# Recognizing a mixed polar and nonpolar surface on acetone carboxylase

A surface that mixes charged and oily side chains poses two chemical problems at once. Its nonpolar groups can be buried profitably only by a partner of matching shape, while its charges need compensation for any water they lose. The target here, a sequence from an Actinomycetes acetone carboxylase that may represent a single domain, presents such a surface across loops, strands and a helix. The binder is a nanobody. All structures and binding outcomes described here are computational estimates, and none has been measured.

Target sequence: MTLFDDTSGPDELICSSKGCTAPAAHEVRWNNPKLHTPDRRKVWLACDAHEPTLRGFLDARDFYRETVSL

Starting nanobody: QVQLVESGGGLVQPGGSLRLSCAASGFAFSDFTMTWVRQAPGKGPEWIADIDKYGRIHRDDSTKGRFTISRDNAKNTLYLQMTSLKPEDTALYYCTAESDVVDPSLEIIEYRGPGTQVTVSS

Backbone model:
């Protein structure tokens, strides 16, 4: 028995903000200079509402590098 | 209480293989990006690879063809399969955990294990 592909949502990417279940719309890219080479980019996912919050959290630590829309 | 405990290190001959494990407890392992890092005495830390909660992997080019990172969320365990080991791979290998769920009230966003020693003797 084959189900329709309504369970096959290929984008299971969800906003990283605690308690948020919105689909991610952005990659917030960051680097921890104590652990990473300068060209490394770690990624947090964010919806439109939470991108500023996640960016601000990282920027306060000087970890923020860029945001890329999905 | 958060714990990361590495195992599987030891003495191995050049060309040999080892499988490192990092057993995690005290946090929601499946919501964390897990990372392997190594550090030889007198040197800075060297990032090897990470794997996020979606299974997306990033790895350093210098070990890319020889080391494979993986995770088993059902066992709360991170792995590093190492092959074709060389004397320059001798280091303390440790895992770190960084939450993929951001809570501004958290003071610490990264956990680190004590490490397991890998020694490759020629």
């Amino acid at each position: 028995m084959t189900l329709f592909d309504d369970t096959s949502g290929p984008d299971e990417l969800i906003c990283s903000s605690k308690g948020c279940t919105a689909p991610a719309a952005h990659e917030v890219r960051w680097n921890n200079p104590k652990l990473h080479t300068p060209d490394r980019r770690k990624v947090w996912l964010a919806c439109d509402a939470h991108e500023p919050t996640l960016r601000g959290f990282l920027d306060a630590r000087d970890f923020y590098r860029e945001t890329v829309s999905l | 209480q958060v714990q990361l405990v590495e195992s599987g290190g030891g003495l191995v001959q050049p060309g040999g293989s080892l499988r490192l494990s990092c057993a995690a407890s005290g946090f929601a392992f499946s919501d964390f990006t897990m990372t392997w890092v190594r550090q030889a005495p007198g040197k800075g830390p060297e990032w090897i690879a990470d794997i996020d909660k979606y299974g997306r992997i990033h790895r350093d080019d210098s070990t890319k063809g020889r080391f494979t990172i993986s995770r088993d969320n059902a066992k709360n365990t991170l792995y590093l399969q190492m092959t074709s080991l060389k004397p320059e791979d001798t280091a303390l290998y440790y895992c770190t955990a960084e939450s993929d769920v951001v809570d501004p009230s958290l003071e610490i966003i990264e956990y680190r294990g004590p490490g397991t020693q890998v020694t490759v003797s020629s």

Residues are numbered sequentially along each chain, not by an antibody scheme. Each mutant is made from, and compared with, the best design so far, called the reference.

## The CDR1 and CDR2 surface

T35K replaces a small hydroxyl-bearing residue in CDR1 with a long cation. The starting nanobody cannot be placed reliably on the target, so Thr35, like all its other residues, has no assignable partner. Predicted binding is weaker. The mutant's placement is also uncertain, and no contact explains the loss.

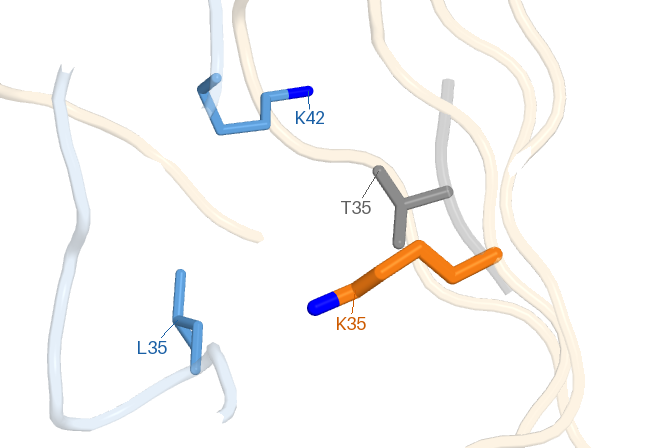
T35K is shown near target Leu35 and Lys42, with the old side chain in gray, the new one in orange and target residues in blue. These views use one predicted model apiece and draw its polar contacts as dashes; some don't hold up in repeat predictions, and the text doesn't count them.

T35D puts a negative charge in place of the same threonine. This mutant ranks about level with the reference and is not kept. Its binding mode remains unresolved, so neither sign of charge here is enough to settle the complex.

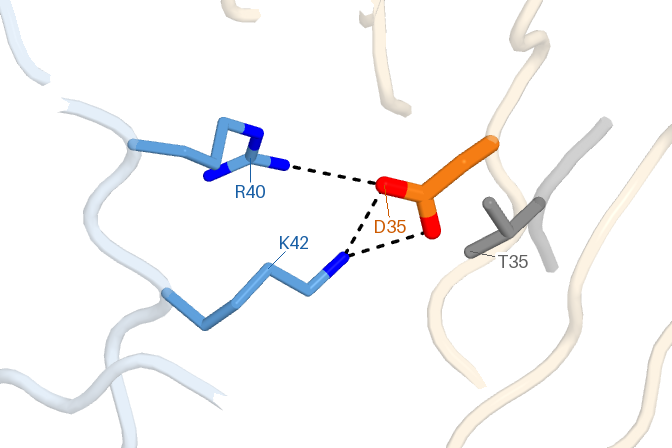
T35D is shown with target Arg40 and Lys42.

D50S and Y54L together remove a carboxylate and an aromatic ring from CDR2, neither with a known partner. The pair is computed to be unfavorable. No dependable geometry emerges, and the cost cannot be divided between the mutations.

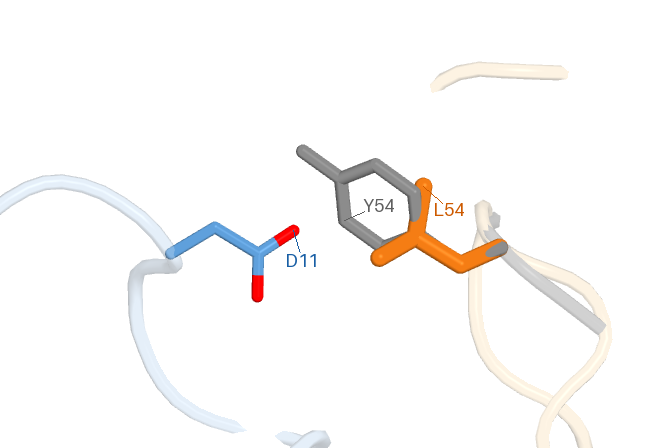
Y54L is shown near target Asp11, with the old binder laid onto the new pose.

D50I and D100N neutralize two binder aspartates, in CDR2 and CDR3 respectively. Predicted affinity falls, and the contacts remain undefined. Losing negative charge may be costly at a site containing lysines and arginines, although neither mutation is tested alone.

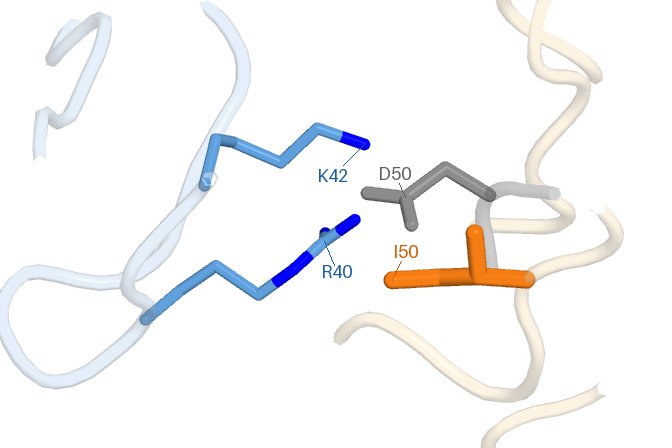
D50I is shown with target Arg40 and Lys42.

## The flanks of CDR3

S99T adds a methyl group to a serine early in CDR3, whose contacts are unknown. Predicted binding is essentially unchanged, and serine stays. In the mutant, the backbone of Thr99 forms a hydrogen bond with target Trp44, an interaction that does not directly use the added methyl.

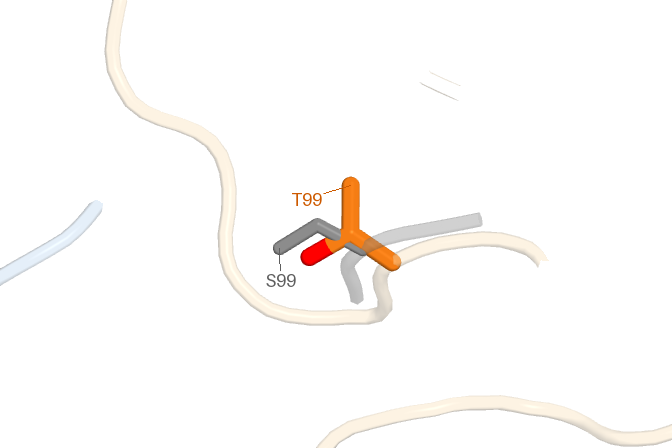
S99T is shown with no target residue close enough to be drawn.

At the other end of the loop, E110I exchanges a glutamate with no assigned partner for a branched hydrocarbon. The mutant ranks about the same and is set aside. Ile110 rests against target Leu35, a chemically sensible pairing that may only offset the loss of the polar group.

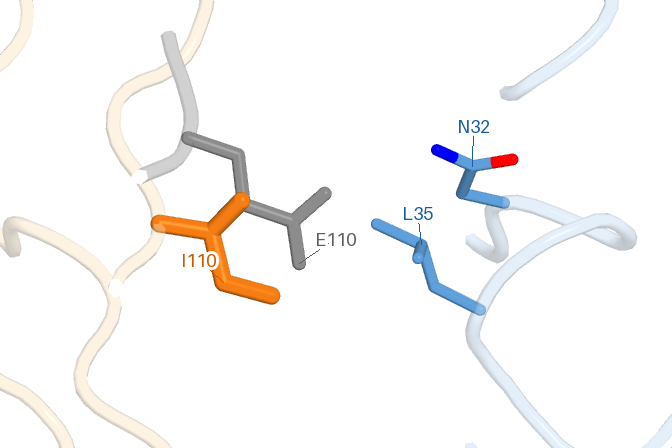
E110I is shown with target Asn32 and Leu35.

## Position 54 of CDR2

Y54R replaces the binder's tyrosine, whose surroundings are still undefined, with a flexible cation. The mutation is computed to be unfavorable. It yields no trustworthy arrangement of the chains from which to read a cause.

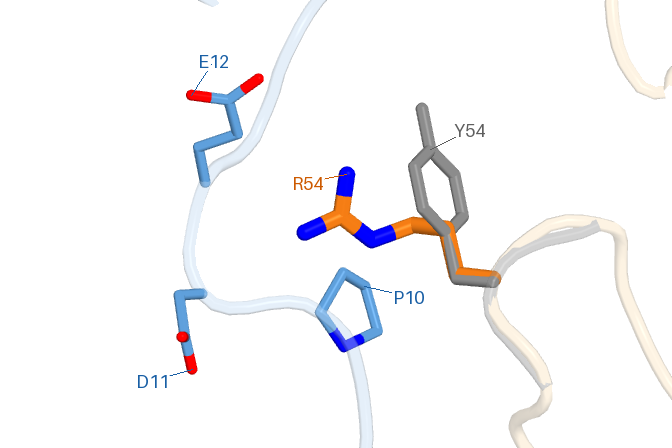
Y54R is shown with target Pro10, Asp11 and Glu12, with the old binder laid onto the new pose.

Y54M substitutes a side chain that is also flexible, but neutral and nonpolar. Predicted binding weakens, again without a settled orientation. Added charge therefore cannot be the whole explanation at this position.

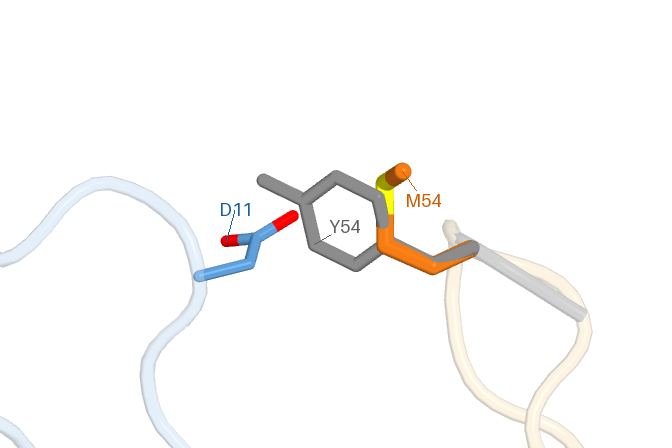
Y54M is shown near target Asp11, with the old binder superimposed on the new pose.

Y54V puts a short, branched side chain in place of the tyrosine. The mutant ranks lower, and its contacts are uncertain. Since arginine, methionine and valine all fall short, the ring, its hydroxyl or both probably supply something that they lack.

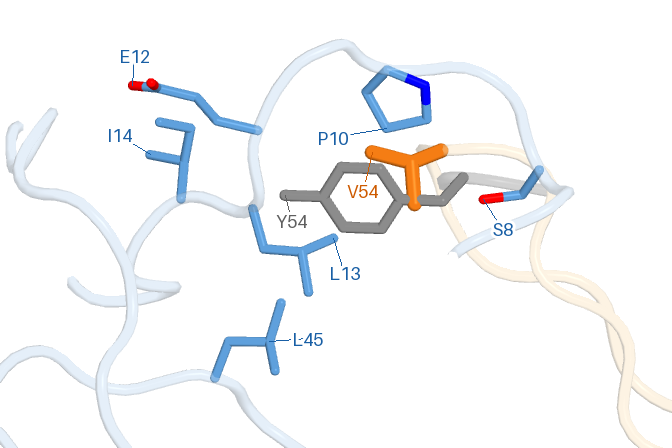
Y54V is shown with target Ser8, Pro10, Glu12, Leu13, Ile14 and Leu45.

## The middle of CDR3

P104L exchanges a proline with no assignable contacts for leucine. Predicted affinity rises, and this mutant becomes the reference. The complex now has a defined geometry, with Leu104 lying against target Trp44 and the helix residues Leu54 and Phe57. Leucine plausibly covers this nonpolar patch better than proline can, and releasing proline's backbone constraint may also help the loop to fit.

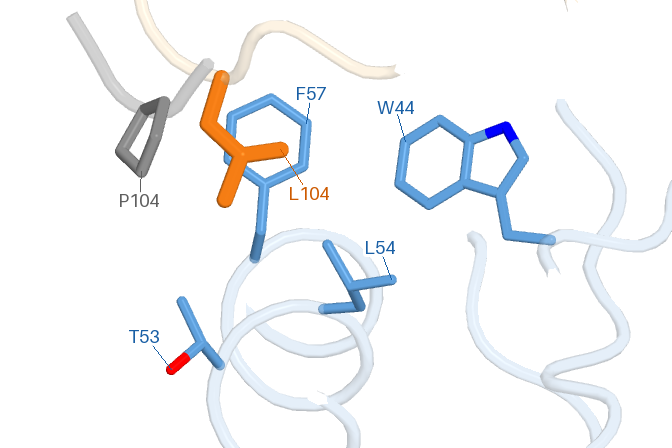
P104L is shown with target Trp44, Thr53, Leu54 and Phe57.

## CDR2 and CDR1 against the target's loops and strands

R56I alters a CDR2 arginine that, in the new reference, lies along target Phe4 and Leu13 and forms a salt bridge with Glu27. Predicted binding is much weaker, and the nanobody loses its defined placement. Arginine appears to do two jobs, covering nonpolar surface with its stem and pairing a charge with its tip. Isoleucine has neither the reach nor the charge.

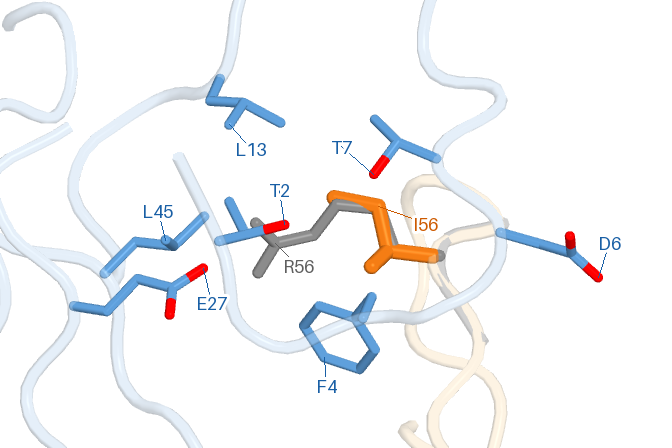
R56I is laid onto the earlier design's pose, among target residues including Phe4, Thr7, Leu13 and Glu27.

Y54V is now made in the Leu104 background, where binder Tyr54 contacts target Leu13 and Leu45 and hydrogen-bonds to the backbone of Ile14. The mutant ranks far lower and cannot be positioned reliably. Valine's side chain offers less surface and no hydrogen bond, which may also account for its earlier result.

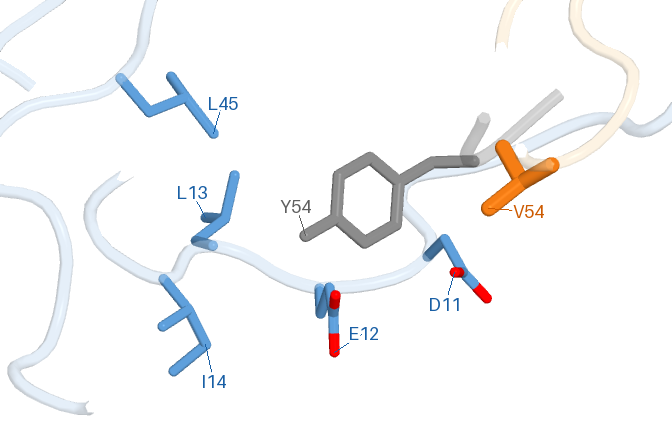
Y54V is shown with target Asp11, Glu12, Leu13, Ile14 and Leu45.

T35I removes the hydroxyl from binder Thr35, which touches target Arg40 and hydrogen-bonds to it. Predicted affinity falls sharply, and the binding mode becomes uncertain. Isoleucine keeps the branching of threonine but is larger and cannot satisfy a guanidinium group. Together with the lysine and aspartate results in the starting background, this suggests a position suited to a small polar residue.

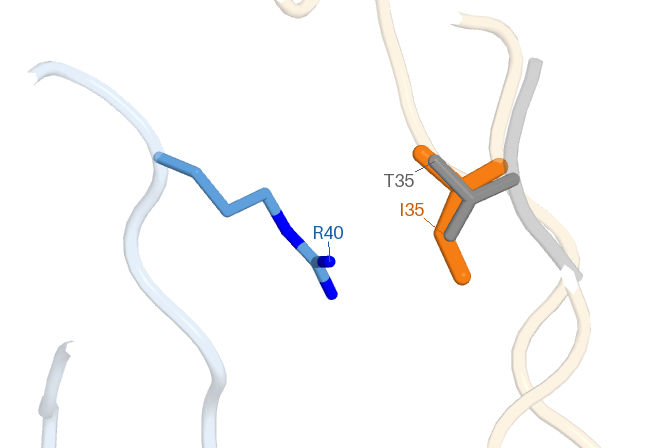
T35I is shown with target Arg40.

## CDR3 against the target's lysines and aromatic rings

E98D shortens one CDR3 side chain while V101I enlarges another. Binder Glu98 contacts target Trp30, hydrogen-bonds to His36 and lies against Lys42 in a salt bridge; binder Val101 leans on target Lys18. The pair is computed to be strongly favorable, and both mutations enter the reference.

Asp98 keeps the salt bridge but gives up the other contacts, and Ile101 still meets Lys18. Elsewhere, binder Glu110 gains a hydrogen bond to target His36 and loses a salt bridge with Arg40. The shorter acid may allow a better polar network, or isoleucine may cover the lysine's hydrocarbon stem more fully. Neither mutation can be credited alone.

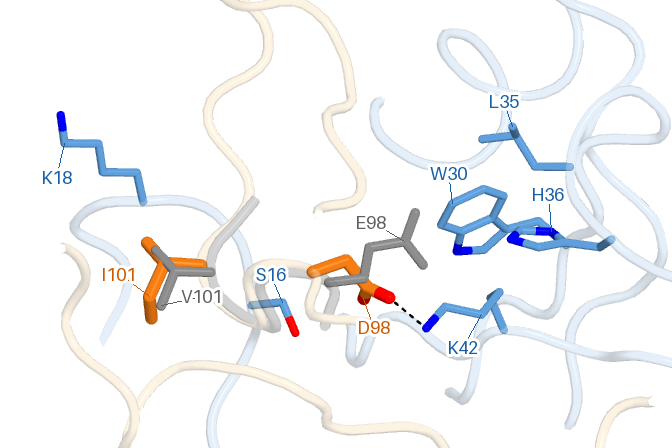
E98D and V101I are shown with target Ser16, Lys18, Trp30, Leu35, His36 and Lys42.

I108G deletes a CDR3 side chain that sits among target Trp30, Trp44, Phe57 and Phe63. Predicted binding is far weaker, with no dependable orientation remaining. Glycine probably leaves this aromatic pocket unfilled, and it may also make the loop more costly to order.

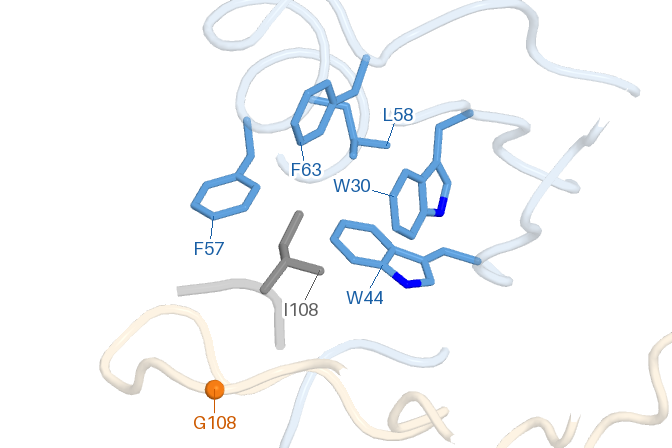
I108G is laid onto the earlier design's pose beside target Trp30, Trp44, Phe57, Leu58 and Phe63.

## CDR2 around target Leu13

R56N places a short, neutral amide where the binder's arginine touches target Leu13 and pairs with Glu27. The mutant ranks far below the reference, and its contacts cannot be assigned. With both a polar and a nonpolar replacement disfavored, length and positive charge seem to be what this position needs.

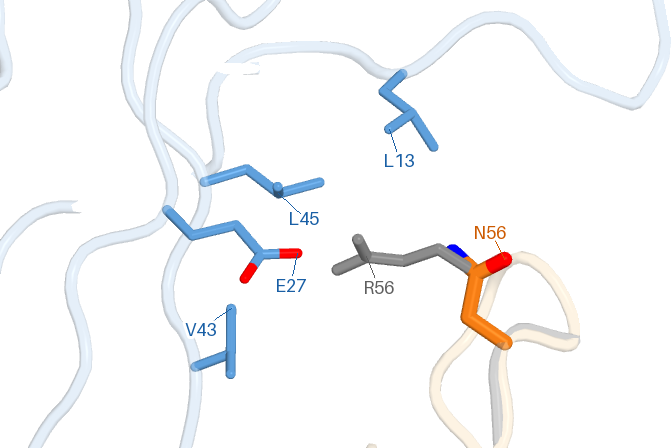
R56N is laid onto the earlier design's pose near target Leu13, Glu27, Val43 and Leu45.

Y54L, this time alone, replaces the tyrosine that meets target Leu13, Leu45 and the Ile14 backbone. The mutation is computed to be strongly unfavorable, and the complex is no longer well defined. Leucine is larger than valine, yet it too is a poor substitute. Hydrophobicity alone appears insufficient, although these mutants do not separate the role of the ring from that of its hydroxyl.

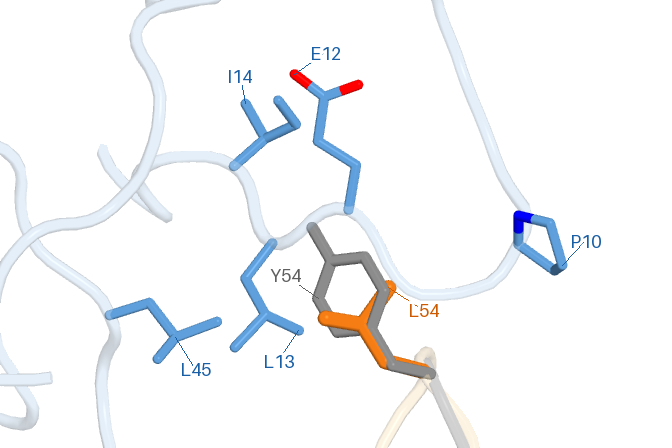
Y54L is laid onto the earlier design's pose with target Pro10, Glu12, Leu13, Ile14 and Leu45.

K53R changes the neighboring CDR2 lysine, which has no persistent contact with the target, while preserving its charge. Predicted binding is stronger, and the mutation is carried forward. Arg53 only grazes target Ile14, Cys15 and Ser16. Its broad guanidinium group may suit this loop, but such light contact does not fully explain the gain.

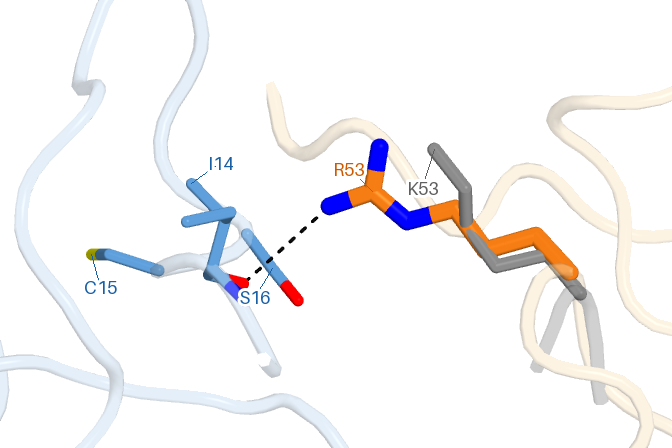
K53R is shown with target Ile14, Cys15 and Ser16.

## CDR3 along the target helix

L104P and I108V together restore the starting proline and trim a carbon from the isoleucine. In the reference, binder Leu104 covers target Thr53, Leu54 and Phe57, while binder Ile108 contacts target Trp30, Trp44, Phe57 and Phe63. Predicted affinity falls steeply, and the nanobody's position becomes uncertain. The earlier comparison at position 104 makes proline a likely contributor, but the effect of valine is not isolated.

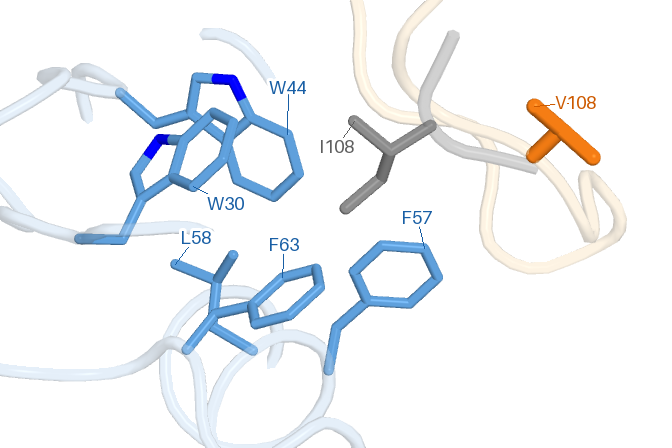
I108V is shown with target Trp30, Trp44, Phe57, Leu58 and Phe63.

## The interface as a whole

The highest-ranked design carries K53R, E98D, V101I and P104L. It ranks far above the starting nanobody, and its interface is predicted with confidence.

Final nanobody: QVQLVESGGGLVQPGGSLRLSCAASGFAFSDFTMTWVRQAPGKGPEWIADIDRYGRIHRDDSTKGRFTISRDNAKNTLYLQMTSLKPEDTALYYCTADSDIVDLSLEIIEYRGPGTQVTVSS

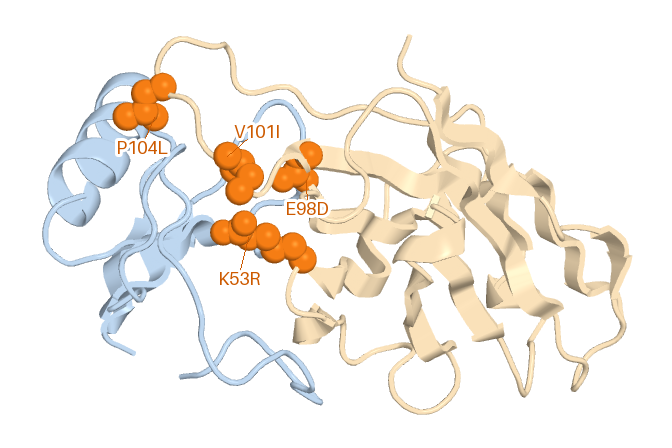
The final complex is shown with the target in pale blue, the binder in pale orange and the side chains that differ from the start as orange spheres.

The predictions favor a CDR3 with substantial aliphatic side chains: leucine at 104 against the target helix and isoleucine at 108 in the aromatic pocket. Binder Val102 extends this nonpolar contact to target Trp44 and Leu54, and its backbone hydrogen-bonds to those of Ser16 and Lys18. Asp98 and Ile101 are favored as a pair, facing target Lys42 and Lys18 respectively. Binder Asp103, which is never varied, adds a salt bridge to that same Lys18.

In CDR2, the predictions favor tyrosine at 54, combining nonpolar contact with a hydrogen bond to the target backbone, and arginine at 56, reaching target Glu27. Arginine is also preferred to lysine at 53, for less evident reasons. Target Arg40 is met by the binder's small polar Thr35, acidic Asp50 and framework Trp47.

The changes to avoid, on these predictions, are proline at binder position 104, glycine at 108, lysine or isoleucine at 35, nonaromatic residues at 54 and shorter neutral residues at 56. Hydrocarbon suits the target's aromatic patch, but where a binder side chain at 35, 54 or 56 also satisfies a polar partner, a purely nonpolar substitute is expected to weaken binding.